# Side-chain replacements in a nanobody against a thioesterase domain-containing protein

The target is a thioesterase domain-containing protein: MTDFPLPEGYVPLSRSSPLLELIGPVYCRGHGLQLEIGLRADGRHANGRGTVHGGILATLADIGMGYAMAFASDPPLALITASMHLDYLGAVQVGEWIDVRLEHAKRGRQMAFATVTLQVGERVVARANAVFAVPAG

The starting nanobody, numbered sequentially along its chain: QLQLVESGGGLVQAGGSLRLSCTASGSPNIMGWFRQGPGKEREFVAYIVVGGGTTYYADSVKGRFTISRDNAKNTLYLQMNSLKSEDTAVYYCAAEAYIYGKKEDVWGKGTRVTVSS

Predicted starting complex, target first:
Amino acid sequence: MTDFPLPEGYVPLSRSSPLLELIGPVYCRGHGLQLEIGLRADGRHANGRGTVHGGILATLADIGMGYAMAFASDPPLALITASMHLDYLGAVQVGEWIDVRLEHAKRGRQMAFATVTLQVGERVVARANAVFAVPAG
Amino acid sequence: QLQLVESGGGLVQAGGSLRLSCTASGSPNIMGWFRQGPGKEREFVAYIVVGGGTTYYADSVKGRFTISRDNAKNTLYLQMNSLKSEDTAVYYCAAEAYIYGKKEDVWGKGTRVTVSS
């Protein structure tokens, strides 16, 4: 078994789901609004040419924004994605490490807003913005 | 079947250079190098992503070692410059591939590098 290393500071994401287990392991570092999500792309994420499907990037963007905002509250909020817009800016190859970094976040009483970039090293491969519903009470 | 054949190890004086080679028999997605020094655990050295050429290095070798690949020959290289006695180790080639979504990986048998003072 090859143990190619993670970037410094990443640990397994503590809150998971069946989808994240299926595509994972998904990793994180930092906390609250400084939370970063990471994933090493592998063959499960790829099309036939070895590039990562856009839906994988969309999933990472969604959790990167939602989890960062949810964990910035105590107790954590259960945010519901209402809309997301994603621009795909570059290809991701199997084997590359994808960093998901929150750029901006704002939470209102009923809605939360965020923007995120996805990077491979210094290469921005996608960016997204999203609106989340904040459940009543 | 993914198979790896290594070459290029040997004895070299500190400050010297050596190039390791590893030829793969399949279609790997990632190829890299690990090493195991005397009485130590095996440690990561470097890897390259075949599809785009992105490279990753351990801090201990950054700036001194260069990983590269000849795609036509399916051959991985590790150029080791400014060698130090602590670089003495058995160097192992490693590769990963995905066939129908299933991960396949293998290790080479290793090639010994000895750096003398």
């Amino acid at each position: 078994m090859t143990d190619f290393p993670l970037p410094e500071g990443y640990v397994p994401l503590s809150r998971s789901s069946p989808l994240l287990e299926l595509i994972g392991p998904v990793y994180c570092r930092g906390h609250g609004l400084q939370l970063e999500i990471g994933l090493r792309a592998d063959g499960r994420h790829a099309n036939g040419r070895g590039t990562v499907h856009g839906g994988i990037l969309a999933t990472l963007a969604d959790i990167g924004m939602g989890y960062a905002m949810a964990f910035a509250s105590d107790p954590p909020l259960a945010l519901i994605t209402a809309s997301m817009h994603l621009d795909y800016l570059g290809a991701v190859q199997v084997g590359e490490w994808i960093d998901v970094r929150l750029e901006h976040a704002k939470r209102g009483r009923q809605m939360a807003f965020a923007t995120v970039t996805l990077q491979v090293g210094e290469r921005v491969v996608a960016r997204a913005n999203a609106v989340f519903a904040v459940p009543a009470g | 079947q993914l198979q790896l054949v290594e070459s290029g190890g040997g004895l070299v004086q500190a400050g010297g250079s050596l190039r390791l080679s590893c030829t793969a028999s399949g279609s790997p997605n990632i190829m890299g190098w690990f090493r195991q020094g005397p009485g130590k655990e095996r440690e990561f050295v470097a890897y390259i992503v075949v599809g785009g050429g992105t490279t990753y290095y351990a801090d201990s070798v950054k700036g001194r070692f260069t990983i590269s690949r000849d795609n036509a020959k399916n051959t991985l290289y590790l150029q080791m410059n400014s060698l130090k006695s602590e670089d003495t180790a058995v160097y192992y080639c490693a590769a990963e591939a995905y066939i129908y979504g299933k991960k396949e990986d293998v290790w080479g048998k290793g090639t010994r590098v000895t750096v003398s003072s």

All structures and binding effects are computed rather than measured, and may be mistaken.

## 1. Y47→E

Binder Y47 rests against target F4 and hydrogen-bonds to target R40. In silico, affinity with Y47→E declines relative to the starting sequence, which remains the working design. No reliable binding geometry emerges. Glutamate could in principle pair with arginine, but probably cannot replace the ring's packing.

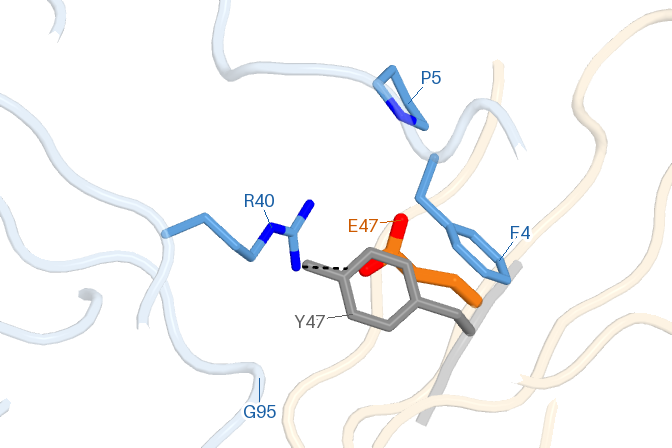
Y47→E near target F4, P5, R40 and G95, with the old side chain gray, the new one orange and target residues blue. Each close-up shows one of several predicted models, with close polar atoms joined by dashes; a bond that most other predictions lack is treated as absent in the text.

## 2. N29→I + A95→N + E96→L + D105→S

Binder N29 contacts target V94, and binder A95 grazes target T2. Binder E96 and D105 both hydrogen-bond to that threonine, the former also touching target F4. With these replacements in place, predicted binding is far weaker than for the working design. The binder cannot be placed confidently; lost hydrogen bonds may contribute.

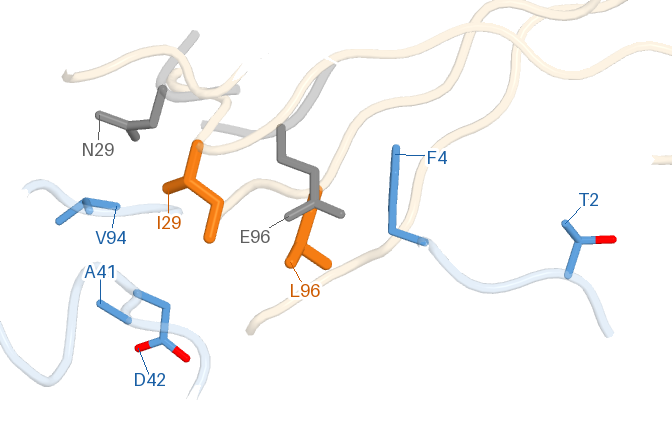
N29→I and E96→L near target T2, F4 and V94.

## 3. Y47→S

Y47→S removes the binder ring that meets target F4 and R40. The modelled interface is plausibly less stable, and its arrangement is uncertain. Serine keeps a hydroxyl, but is presumably too short to reproduce tyrosine's contacts.

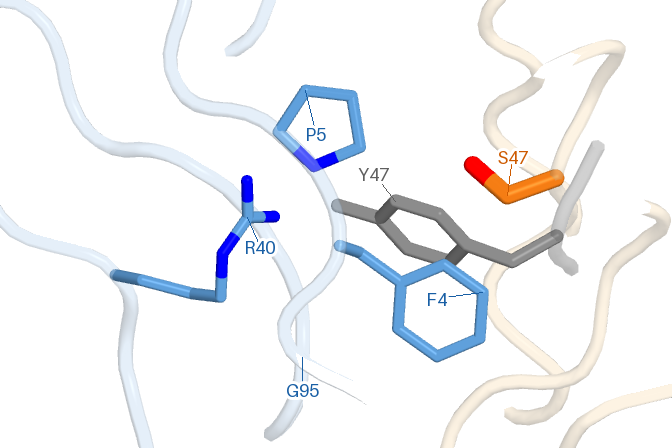
Y47→S near target F4, P5, R40 and G95.

## 4. N29→M + V49→L + Y56→M + E96→Q

Binder N29 and V49 cover target V94 through E96, binder Y56 hydrogen-bonds to the target W97 backbone, and the binder's own E96 engages target T2 and F4. This variant is predicted to greatly underperform the working design. It has no dependable pose, and the removal of polar partners cannot be separated from altered packing.

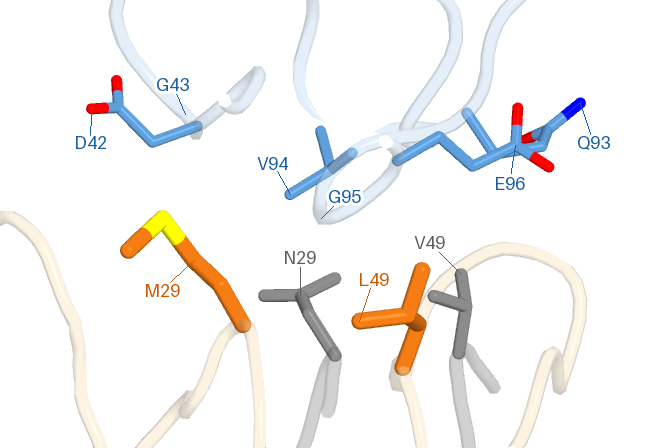
V49→L and N29→M near target V94, G95 and E96.

## 5. G32→V + V49→W + G51→E + G101→L

Binder G32, G51 and G101 lightly touch target F4, Q93 and R44 respectively, while binder V49 lies against target G95 and E96. Computed affinity falls sharply, and the geometry is unresolved. Every replacement adds bulk, so crowding is a reasonable suspicion.

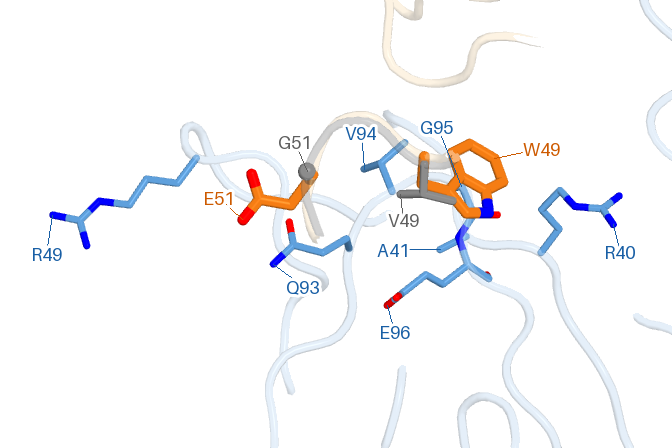
V49→W and G51→E, laid onto the earlier pose, near target Q93, G95 and E96.

## 6. Y98→W

Binder Y98 sits against target D42, G43 and V94. With Y98→W in place, predicted binding is stronger, and this becomes the working design. Tryptophan keeps target D42 and G43 and exchanges V94 for the helical R44, while binder Y47 gains a hydrogen bond to the target G95 backbone. The broader ring probably covers this patch better.

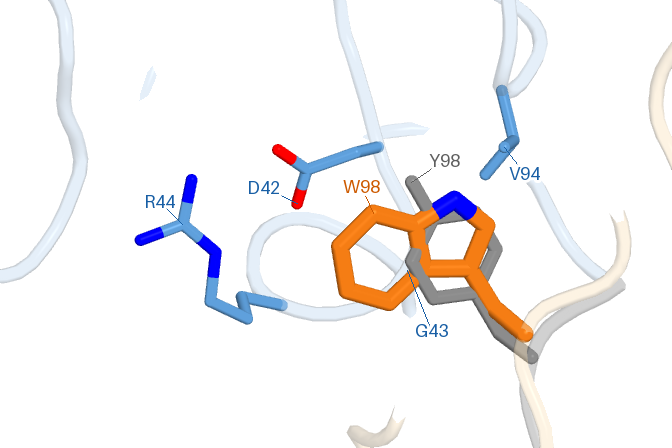
Y98→W near target D42, G43, R44 and V94.

## 7. D105→S

Binder D105 now touches target M1 and hydrogen-bonds to the backbone and side chain of target T2. After D105→S, the modelled interface is plausibly as stable as before, and the working design keeps aspartate. Serine only brushes target M1, suggesting that these bonds to a potentially mobile terminus contribute little.

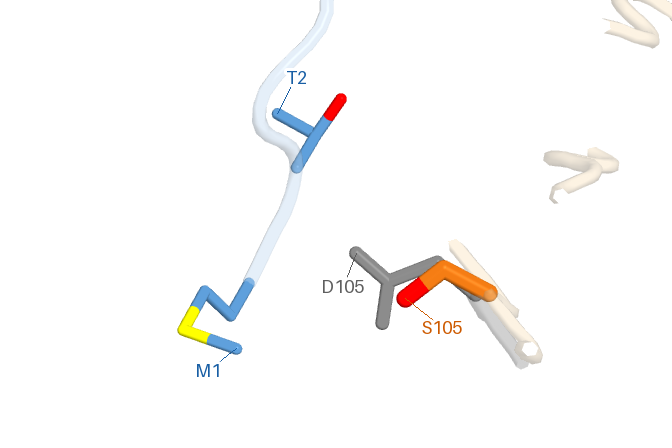
D105→S near target M1 and T2.

## 8. N29→L + Y47→N + V49→T + G52→N

Binder N29, Y47 and V49 together contact target F4 and V94 through E96, while binder G52 skims target Q93. This variant falls far short of the working design in predicted binding and yields no trustworthy pose. Losing the ring at 47 and making 49 polar may both erode packing.

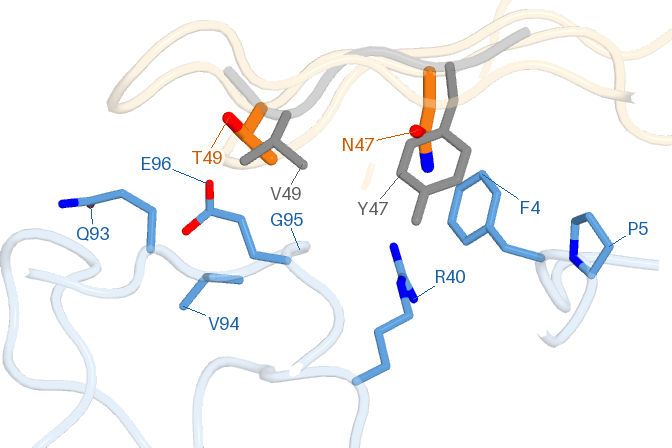
V49→T and Y47→N near target F4, G95 and E96.

## 9. N29→D

N29→D adds a negative charge where the binder meets target V94. In silico, affinity improves, and the replacement joins the working design. Aspartate keeps the contact, and binder Y56 gains packing against target W97. No new salt bridge appears, so the local contacts leave the gain unexplained.

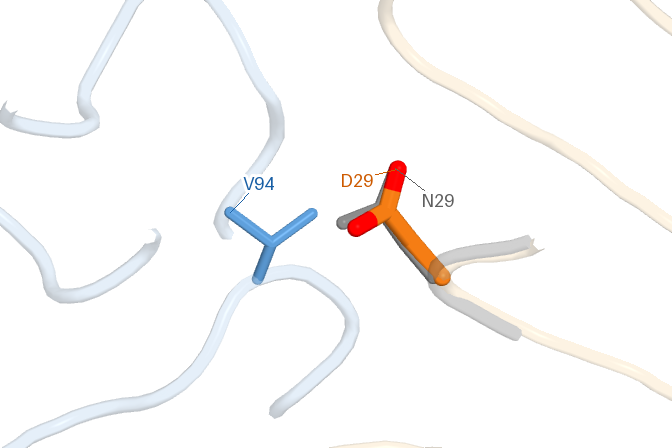
N29→D beside target V94.

## 10. T54→K

Binder T54 both packs against and hydrogen-bonds to target E96, a strand residue. With T54→K in place, predicted binding is much weaker. Lysine merely grazes target E96, V120 and G121. Binder Y47 also loses its bond to target G95, and binder Y56 its packing on target W97. A short, well-placed side chain apparently matters more than complementary charge.

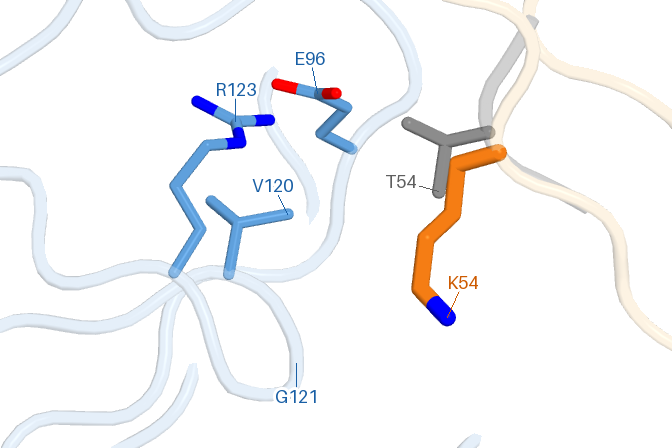
T54→K near target E96, V120, G121 and R123.

## 11. P28→A + G52→S + A97→L + I99→T

None of these binder residues contacts the target consistently. The modelled interface after this step is plausibly more stable, and all four replacements are carried forward. Only S52 engages directly, touching target Q93 and hydrogen-bonding to target E96. Binder I30 trades target F4 for M1 and V94, binder F34 gains target M1, and binder D105 loses its bond to the target T2 backbone. The serine hydroxyl is an attractive explanation, but its effect is not isolated.

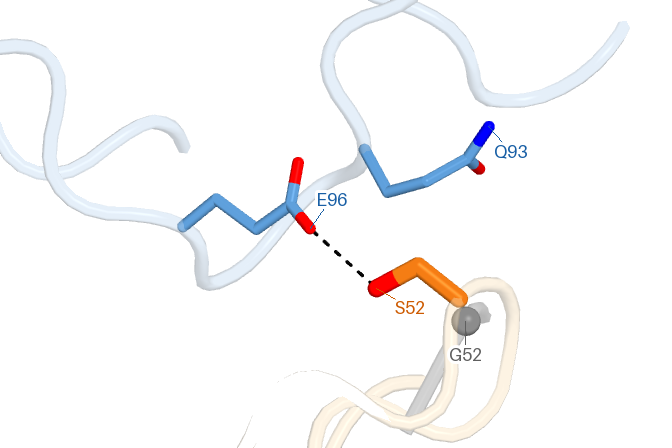
G52→S near target Q93 and E96.

## 12. Y47→L + S52→D + A94→L + E96→P

Binder Y47 engages target F4, R40 and G95, and binder S52 meets target Q93 and E96. Binder A94 and E96 contact target M1, the latter also forming a salt bridge with target R40. The variant is predicted to underperform the working design by a wide margin, with no credible pose. Lost polar bonds, repulsion from target E96 and proline's backbone constraint could all contribute.

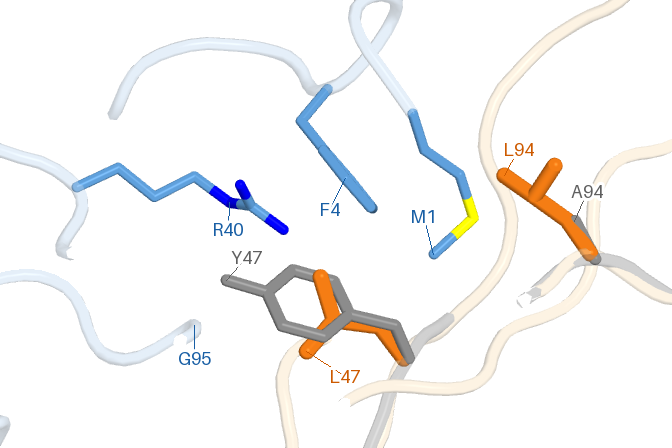
Y47→L and A94→L, laid onto the earlier pose, near target M1, F4, R40 and G95.

## 13. I30→R + Y47→N + V49→A + D105→Y

Binder I30, Y47 and V49 converge on target G95, while binder I30 and D105 also contact target M1. Computed affinity declines steeply. The complex is too uncertain to interpret, though three of the replacements plausibly disrupt one shared, largely nonpolar surface.

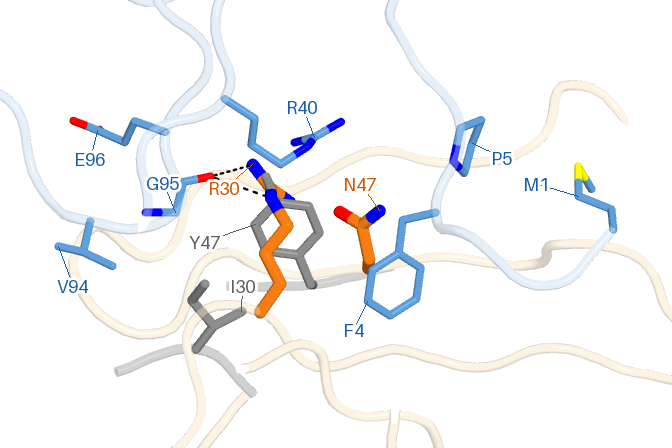
I30→R and Y47→N near target M1, F4, R40 and G95.

## 14. T54→Y

Binder T54 still hydrogen-bonds to target E96. With T54→Y in place, binding is expected to be far weaker. Tyrosine leaves that glutamate for target V120, and binder I30 and F34 lose target M1. As with lysine, the longer side chain probably carries its polar group past its partner.

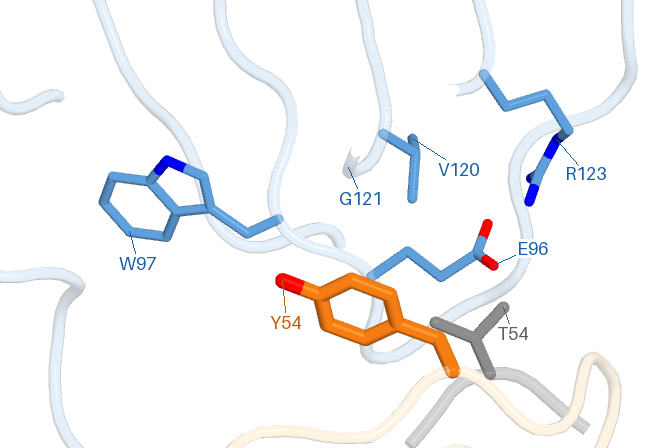
T54→Y near target E96, W97 and V120.

## 15. Y47→H

Binder Y47 lies against target F4 and hydrogen-bonds to target R40 and the G95 backbone. After Y47→H, the modelled interface is plausibly much less stable. Histidine keeps the packing but neither bond, and binder I30, F34 and A94 lose target M1. Together with steps 1 and 3, this suggests that the position needs both tyrosine's ring and its far-reaching hydroxyl.

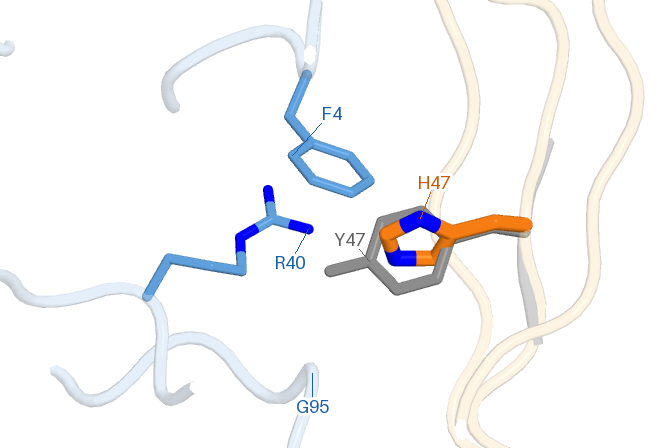
Y47→H near target F4, R40 and G95.

## 16. D29→N + T54→N + A95→L + W98→R

Binder D29 and A95 brush target V94 and M1 respectively, binder T54 bonds to target E96, and binder W98 covers target D42 through R44. This variant trails the working design badly in predicted binding. The pose shifts, and binder I30 and F34 lose target M1. Binder N54 keeps the hydrogen bond without the packing. Binder R98 forms a salt bridge with target D42 and a backbone bond with target G43, but repulsion from nearby target R44 may offset them.

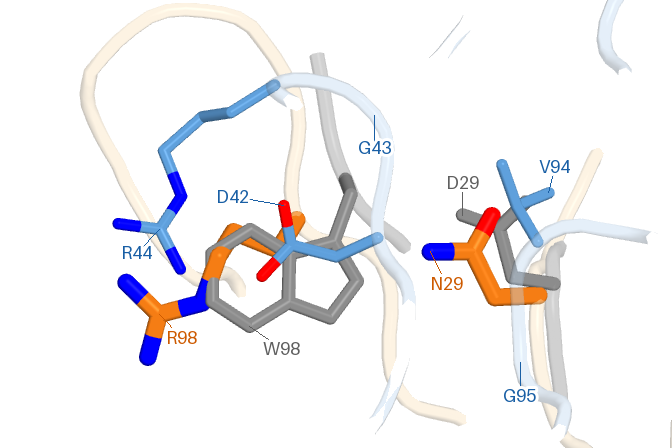
W98→R and D29→N near target D42, G43, R44 and V94, with the old binder laid onto the new pose.

## 17. V49→W

Binder V49 fits against target G95 and E96. In silico, affinity with V49→W drops far below that of the working design, and no convincing pose is found. Glycine allows a close approach to the target backbone, which probably leaves too little room for tryptophan.

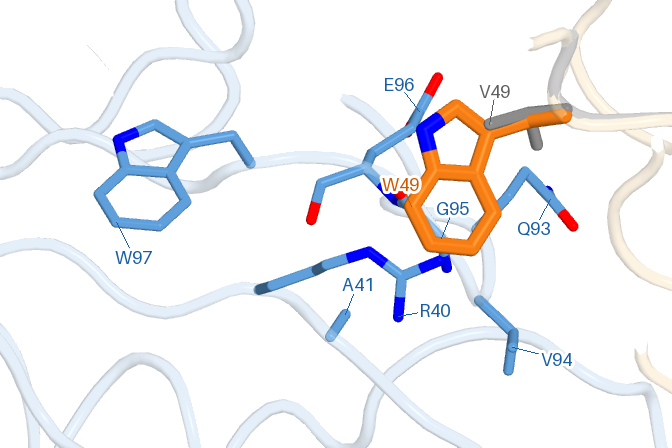
V49→W, laid onto the earlier pose, near target V94, G95 and E96.

## 18. K103→L

Binder K103 makes only glancing contact with target M1 and T2. With K103→L in place, predicted binding is far weaker. Leucine settles against target D42, while binder I30 loses target V94 and binder F34 and A94 lose target M1. A nonpolar group may suit this acidic neighbour poorly, although lysine's sparse contacts hardly explain so large an effect.

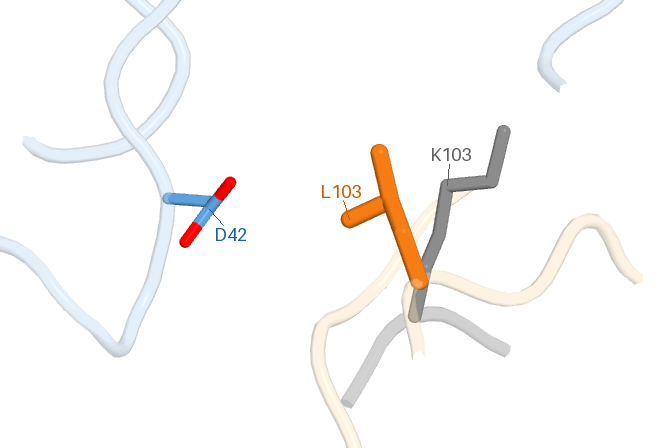
K103→L beside target D42, with the old binder laid onto the new pose.

## The resulting design and the target's preferences

The best design comes from step 11 and carries P28→A + N29→D + G52→S + A97→L + Y98→W + I99→T. It is predicted to bind far better than the starting nanobody, through a confidently modelled interface.

Its sequence: QLQLVESGGGLVQAGGSLRLSCTASGSADIMGWFRQGPGKEREFVAYIVVGSGTTYYADSVKGRFTISRDNAKNTLYLQMNSLKSEDTAVYYCAAELWTYGKKEDVWGKGTRVTVSS

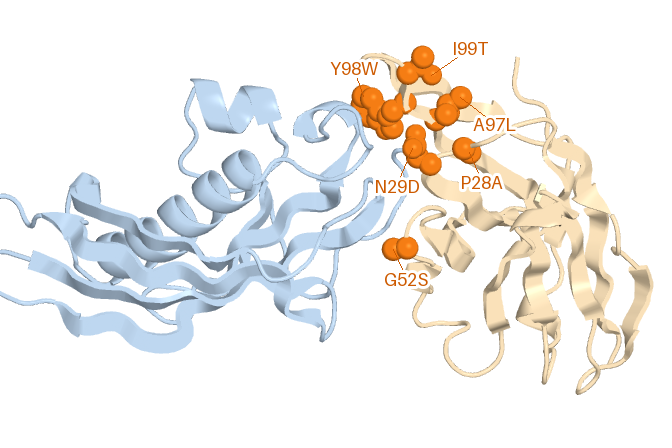
The final complex, with the target pale blue, the binder pale orange and side chains that differ from the start as orange spheres.

The predictions favor a binder that spans three target regions. Along target Q93 through W97, they favor tyrosine at binder position 47, which also reaches target F4 and R40, compact valine at 49 and threonine at 54, with binder S52 and Y56 adding hydrogen bonds. At target D42 through R44, they favor the broad ring of binder W98. At the target's N-terminus, binder I30, F34, F44 and A94 supply nonpolar packing, and binder E96 links target M1 to R40, although none of these five is tested alone.

Elsewhere on the binder, the predictions prefer aspartate at 29 and lysine at 103, and tolerate serine at 105 in an earlier design. They disfavor smaller substitutes for Y47, a bulky ring at 49 and long side chains at 54, even where a new charge seems to complement the target.